The target is a bacterial GatB/YqeY domain-containing protein.

Target sequence: MSLKSQLQSDLTEAMKARDEVKVATLRLLKAATMKFEVSGKEKVEATDDDVLKILKKEVKQRQDSIEQFEAGNRHDLAEIERKQLAVLEGYLPTQMNADELKAIVQAIITGTGTKSPSDMGKVMGLAMKKVAGQADGSMVREMVQKALTAL

Starting binder: DDSDREIRKAALELIEALEKAPNSPEAKKLKKALYKFLKSIGGGDDDDDDDDEVQDLIAQIFKVLDKVDHEKTLEGKEIRRKIEKLIVLLI

This is the structural model for those sequences.
């Protein structure tokens, strides 16, 4: 089953469940996919890779909106964006959670005997290899920094 | 009927937001499409025009989205929210 078909099936199930946030979020993702399919010279069928790229763009757009709404003291709008972001993140390839990342970072620090923030680059390099793309580089950096300063 | 009321409300809110923002060519075209769309759902039994008006409205929506996404301003994000509210009701 294609990702596009899975999203349509999930939209139908969200409608049956009256999950208003998920329905709204999946309809917006459907609209973005439709836009992509008709944006070129000829109409195309979005592949799983196309849908994933659209999904990642929508995730980034929600993150940017949250940042702007918080800066403008529009916490009501930021909360709406956060709820929709959580739905979109559920469709990304499995991402490492904070606990898993913390465990990896601690294991690296322990295994290397690292005790100094000056070893940030060494720990970062090993951590990035270990997560194998299942965590964003800025997320890994934040976790490494926290772990080194907590010593 | 309740759906039409919500769609009209969302469209009017978007028009209001576009009027508060600088009037770009894209915003002007979207406002025109919104008024034309509102007329089509409020007036008659002319079903053929509804499909054409929705497609034109969606096309104009995406032109405005492209513009406000590049600007990355609070006002642009507020406009994006109102556009998305309307999209959810239309799709």
């Amino acid at each position: 089953m294609s990702l596009k078909s899975q999203l349509q099936s999930d939209l139908t199930e969200a409608m049956k469940a009256r999950d208003e946030v998920k329905v709204a979020t999946l309809r917006l993702l459907k609209a973005a996919t439709m836009k992509f399919e008709v944006s070129g010279k000829e109409k195309v069928e979005a592949t799983d890779d196309d849908v994933l790229k659209i999904l990642k763009k929508e995730v980034k757009q929600r993150q940017d909106s949250i940042e702007q709404f918080e800066a403008g003291n529009r916490h009501d709008l930021a909360e709406i964006e956060r709820k929709q972001l959580a739905v979109l993140e559920g469709y990304l390839p499995t991402q490492m959670n904070a606990d898993e990342l913390k465990a990896i970072v601690q294991a690296i620090i322990t295994g290397t005997g690292t005790k100094s923030p000056s070893d940030m680059g060494k720990v970062m390099g090993l951590a990035m290899k270990k997560v194998a793309g299942q965590a964003d580089g800025s997320m890994v950096r934040e976790m490494v920094q926290k772990a080194l300063t907590a010593l | 009927d309740d759906s039409d009321r919500e769609i009209r409300k969302a469209a009017l809110e978007l028009i209001e937001a576009l009027e508060k923002a600088p009037n770009s060519p894209e915003a002007k075209k979207l406002k025109k499409a919104l008024y034309k769309f509102l007329k089509s759902i409020g007036g008659g039994d002319d079903d053929d025009d509804d499909d054409d008006e929705v497609q034109d409205l969606i096309a104009q929506i995406f032109k405005v989205l492209d513009k406000v996404d590049h600007e990355k301003t609070l006002e642009g994000k507020e406009i994006r929210r109102k556009i998305e509210k309307l999209i959810v009701l239309l799709i």

All structures and binding changes here come from computational prediction, and none was measured in the lab.

The first variant pairs L74K with R80E, both in binder helix 4, and is predicted to bind far worse than the starting design, our initial template. In that template, L74 rests against target F69, while R80 lies along target Q61, close to the like-charged R62. The variant has no reliable pose, so its contacts can't be read. Lysine may be a poor partner for an aromatic ring, but either mutation could be responsible.

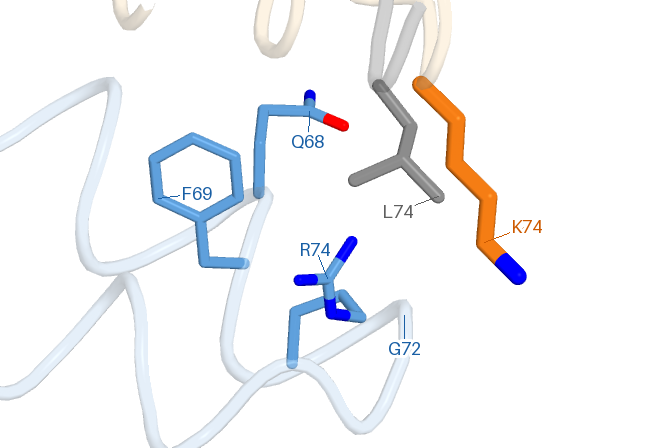
L74K overlaid on the template's pose near target Q68, F69, G72 and R74, with the old side chain gray, the new one orange and target residues blue. Throughout, dashed lines are the polar contacts of just the one model drawn; only those that persist from model to model count as bonds in the text.

E78L with E84D, also in helix 4, comes out ahead in the prediction. Position 78 trades a salt bridge with target R74 for hydrophobic contact with target F69. The shorter D84 keeps the contact with target L28 and the salt bridge to R62, and although still near target E81, it is no longer close to E58. Better cover for the ring and less repulsion could both contribute. This variant becomes the template.

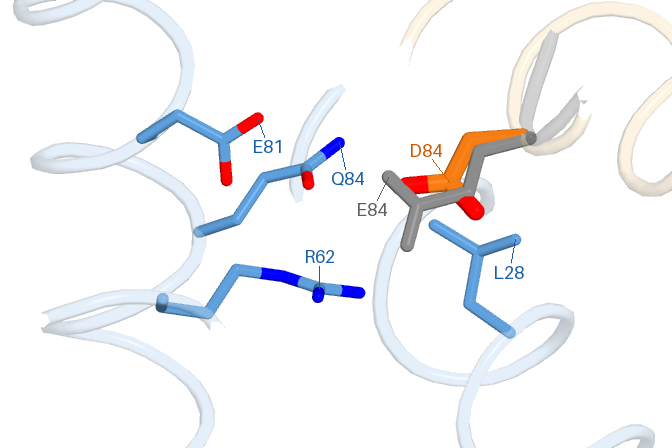
E84D with target L28, R62, E81 and Q84.

Combining D84W and V88Q is predicted to destabilize the complex. Tryptophan spreads over target L28, A31 and A32 but gives up the R62 salt bridge. One turn along helix 4, Q88 touches target R27, losing valine's backbone hydrogen bond to it and the packing on A24 and L28. Binder I87 also leaves target L28, so the large ring may be disturbing its neighbors.

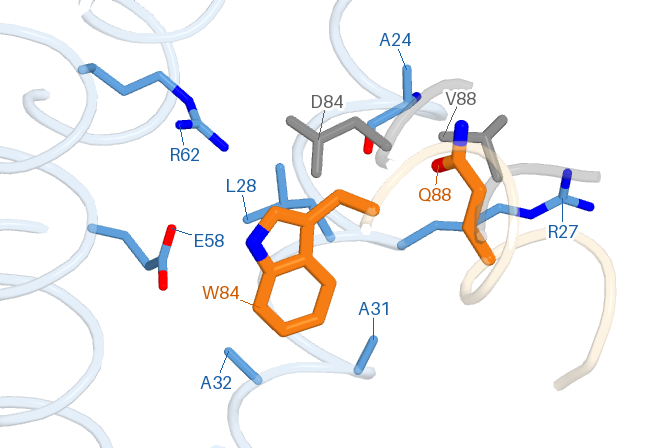
D84W and V88Q with target A24, R27, L28, A31, A32, E58 and R62.

The triple mutation D66S, K72Q and K77D falls far behind in the prediction. In helix 3, S66 makes a hydrogen bond to target K35 where aspartate made a salt bridge. Loop residue 72 loses its salt bridge to target D64, though it gains a hydrogen bond to Q61. In helix 4, D77 hydrogen-bonds to target S65 but lacks the lysine's reach to Q61 and D64. Losing two ion pairs and placing an acid near target D64 could account for the drop.

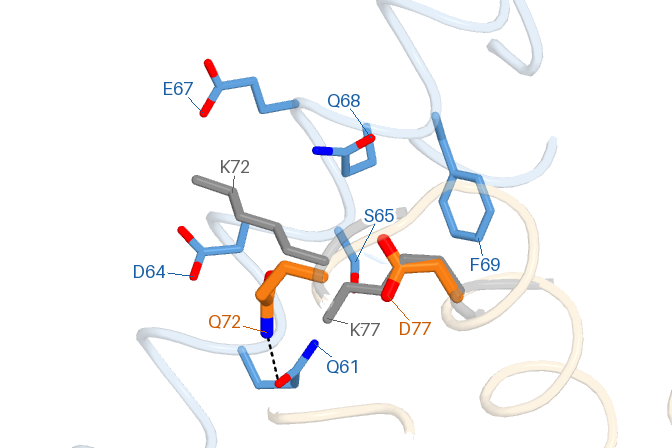
K77D and K72Q with target Q61, D64, S65, E67, Q68 and F69.

D69K plus K72E is predicted to bind worse. Position 69 in helix 3 leaves target Q61 and puts a positive charge near target K57. E72 keeps the backbone hydrogen bond to target Q68, but now faces D64 with a like charge. Both reversals plausibly work against the local electrostatics, and the template stays.

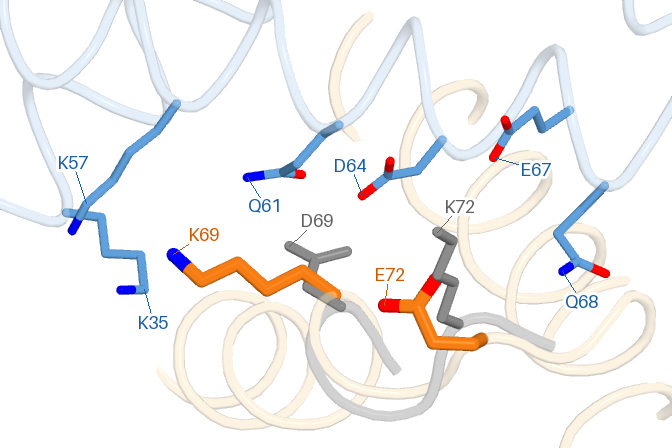
K72E and D69K with target K35, K57, Q61, D64, E67 and Q68.

With L74Q and R80Q, the prediction has the complex strongly destabilized. The template's L74 covers target F69 and has a backbone hydrogen bond to Q68, while its R80 forms a salt bridge with target E58. The variant yields no dependable pose. These are the positions changed in the first variant, so at least one seems to need its original chemistry.

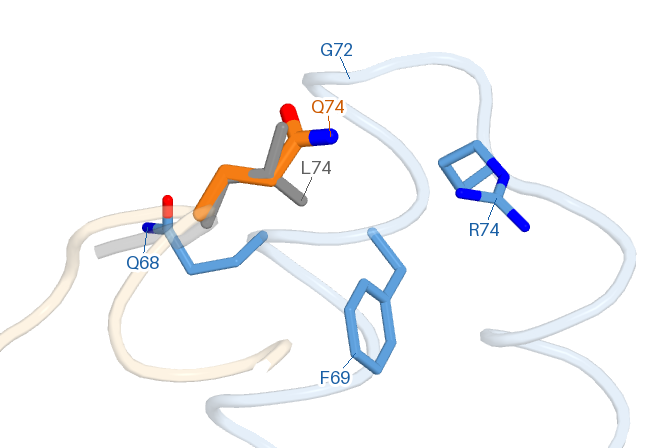
L74Q with target Q68, F69, G72 and R74.

A variant carrying F62K and T73N is predicted to bind much worse. F62 in helix 3 lies against target K35, whereas the lysine finds no lasting contact, and binder D66 loses its salt bridge to K35 as well. Loop position 73 only grazes target Q68 either way. That makes F62K the likelier cause, since it replaces a ring with a positive charge beside a target lysine.

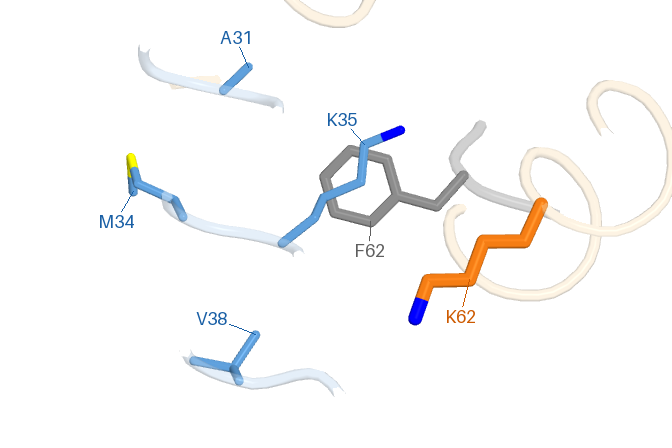
F62K with target A31, M34, K35 and V38.

L74I together with L78F comes out behind in the prediction. I74 still touches target F69 but loses the backbone hydrogen bond to Q68. F78 keeps F69 and also reaches target R74 and L77, while binder I91 loses touch with target K30. The extra hydrophobic contact brings no net benefit, perhaps because the leucines' shape fits better.

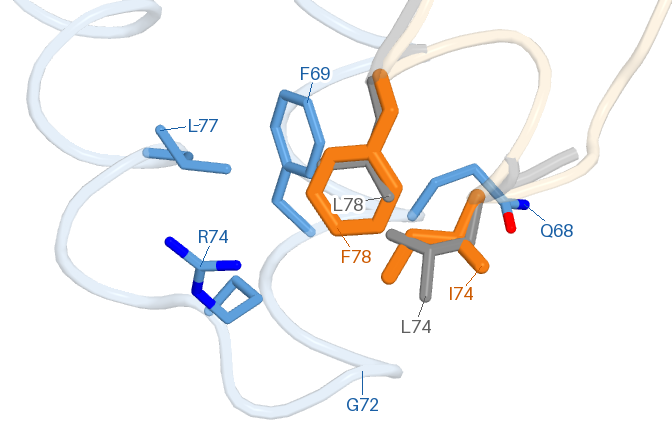
L78F and L74I with target Q68, F69, G72, R74 and L77.

R80F and D84L together are predicted to destabilize the complex severely. They remove the template's salt bridges to target E58 and R62, and no trustworthy pose emerges. Hydrophobic side chains probably suit this charged patch poorly. Replacing R80 has now gone with an unresolved pose each time, even with L74 intact, although it has never changed alone.

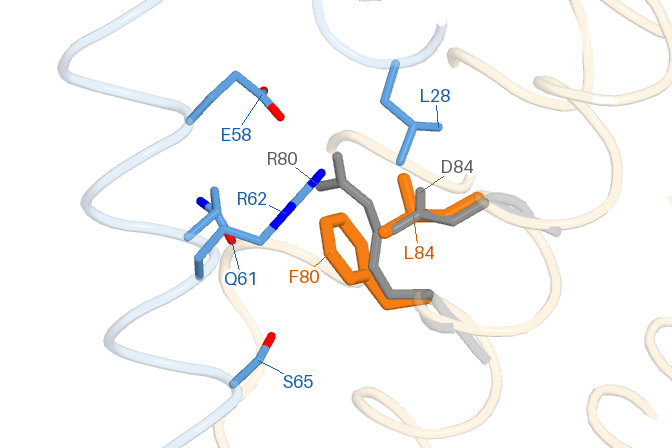
D84L and R80F overlaid on the template's pose, with target L28, E58, Q61, R62 and S65.

The conservative pair L65I and I87L is predicted to stabilize the complex. I65 in helix 3 just brushes target K35, where leucine had no consistent contact, and position 87 in helix 4 sits on target L28 before and after. The contacts don't really explain the gain, which may reflect a subtler fit. Both mutations go into the template.

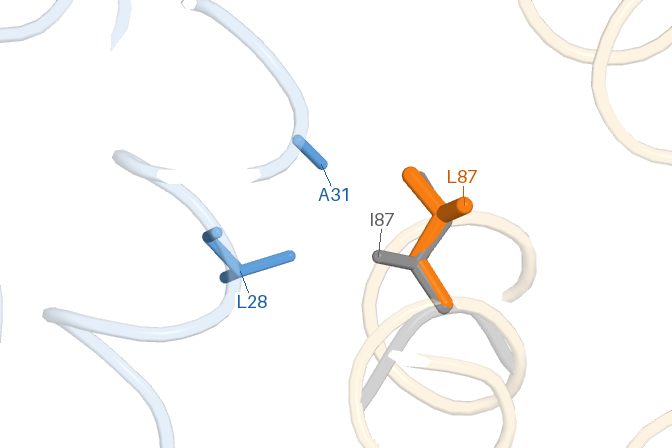
I87L with target L28 and A31.

E19K, A59L and V88Q leave predicted binding about the same, and are not kept. Positions 19 and 59, in helices 1 and 3, have no persistent target contact in either form. Q88 lies on target A24 and L28 as valine does. Since glutamine is tolerated here, D84W looks the likelier source of the earlier loss with V88Q, though the template differed.

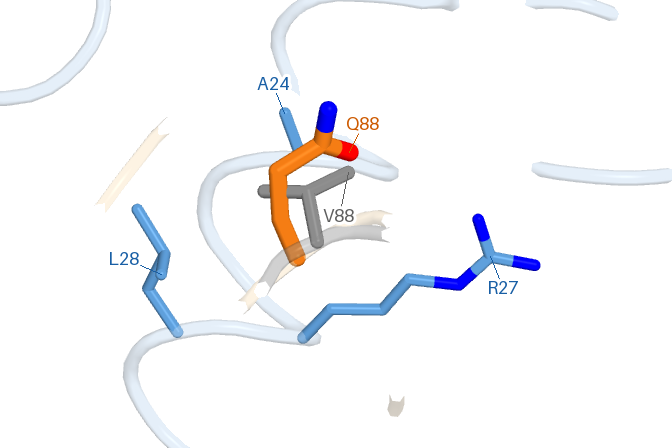
V88Q with target A24, R27 and L28.

For K72H with L74S, the prediction is worse binding. H72 only skims target D64 and Q68, and the small S74 no longer reaches target F69. Both positions lose their backbone hydrogen bonds to Q68, which suggests that these side chains help seat the loop and the start of helix 4.

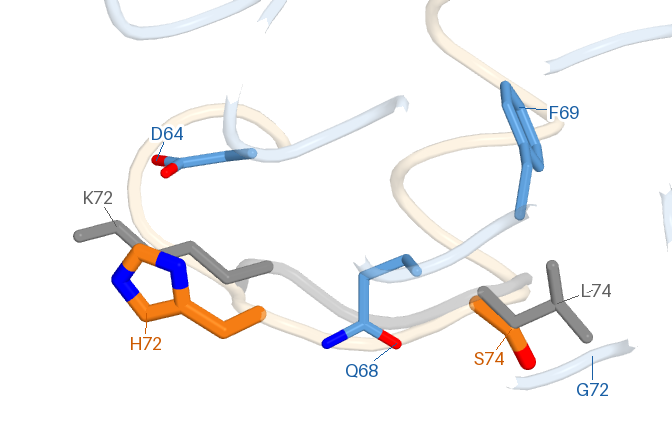
K72H and L74S with target D64, Q68, F69 and G72.

L38K with I91V comes out level in the prediction, so the template is unchanged. Position 38 in helix 2 makes no steady contact with the target as either residue. At the binder's C-terminus, valine keeps target K30 and exchanges M34 for A31, apparently an even trade.

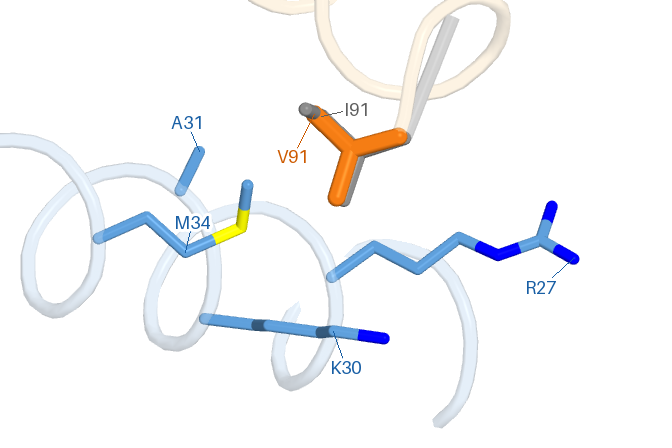
I91V with target R27, K30, A31 and M34.

The combination of I58L, L90I and I91V is predicted to bind better. L58 in helix 3 now grazes target M34, while position 90 in helix 4 still has no regular target contact. V91 again moves from target M34 to A31, and binder L87 also gains A31. Those shifts appeared in the previous variant without a gain, so I58L or L90I may be helping, perhaps through the binder's own packing. All three are carried forward.

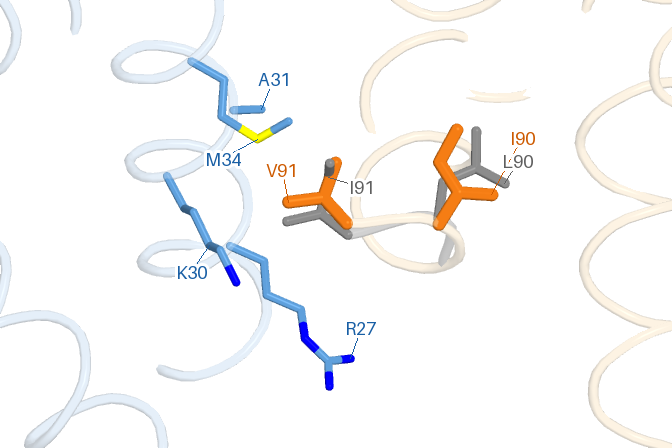
I91V and L90I with target R27, K30, A31 and M34.

F62D, R81F and V88Y come out far behind in the prediction. D62 gains a salt bridge to target K35, but binder D66 loses its own, and the ring's packing on target M34, K35 and V38 disappears. In helix 4, F81 keeps target L77 and adds F69 and I80, at the cost of the salt bridge to target E81. Y88 touches target A24 and R27 but leaves L28, as does binder L87. Any of these losses could matter.

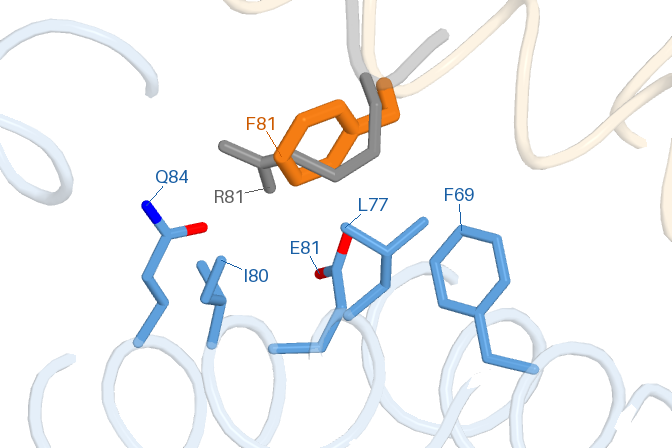
R81F with target F69, L77, I80, E81 and Q84.

The best design therefore carries I58L, L65I, E78L, E84D, I87L, L90I and I91V. It has a confidently modelled interface and is predicted to bind far better than the start.

Final binder: DDSDREIRKAALELIEALEKAPNSPEAKKLKKALYKFLKSIGGGDDDDDDDDEVQDLLAQIFKVIDKVDHEKTLEGKLIRRKIDKLLVLIV

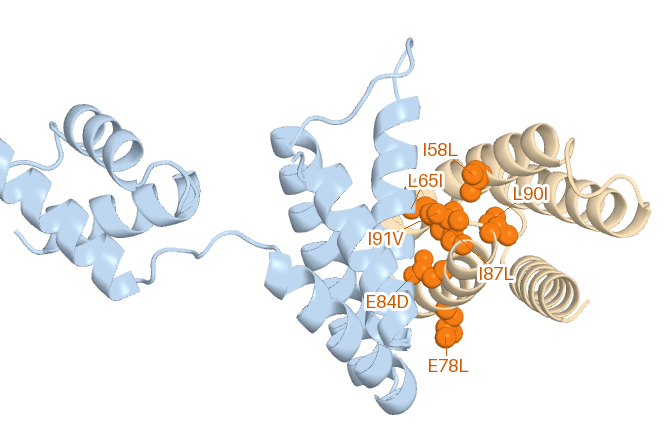
The final complex, with the target pale blue, the binder pale orange and side chains that differ from the start as orange spheres.

Bearing in mind that no mutation was tried alone, the predictions favor a helix 4 with hydrophobic ends and a charged middle. At one end, leucines at binder 74 and 78 cover target F69. At the other, L87, V88 and V91 lie over target A24, L28, K30 and A31, with glutamine tolerated at 88. Between them, the favored residues are binder K77 along target Q61, D64, S65, Q68 and F69, arginines at 80 and 81 pairing with target E58 and E81, and a short acid at 84 beside target L28.

Helix 3 and the following loop do best with F62 against target M34, K35 and V38, D66 paired with target K35, D69 by target Q61, and K72 paired with target D64. The backbone hydrogen bonds from binder 72 and 74 to target Q68 also appear worth preserving.

The predictions argue against replacing R80, putting a charge at 62, making 74 polar, reversing the charges at 69, 72 or 77, and trading the charged middle for large hydrophobic residues. Apart from the step that included E78L, the predicted gains come from small exchanges among aliphatic side chains.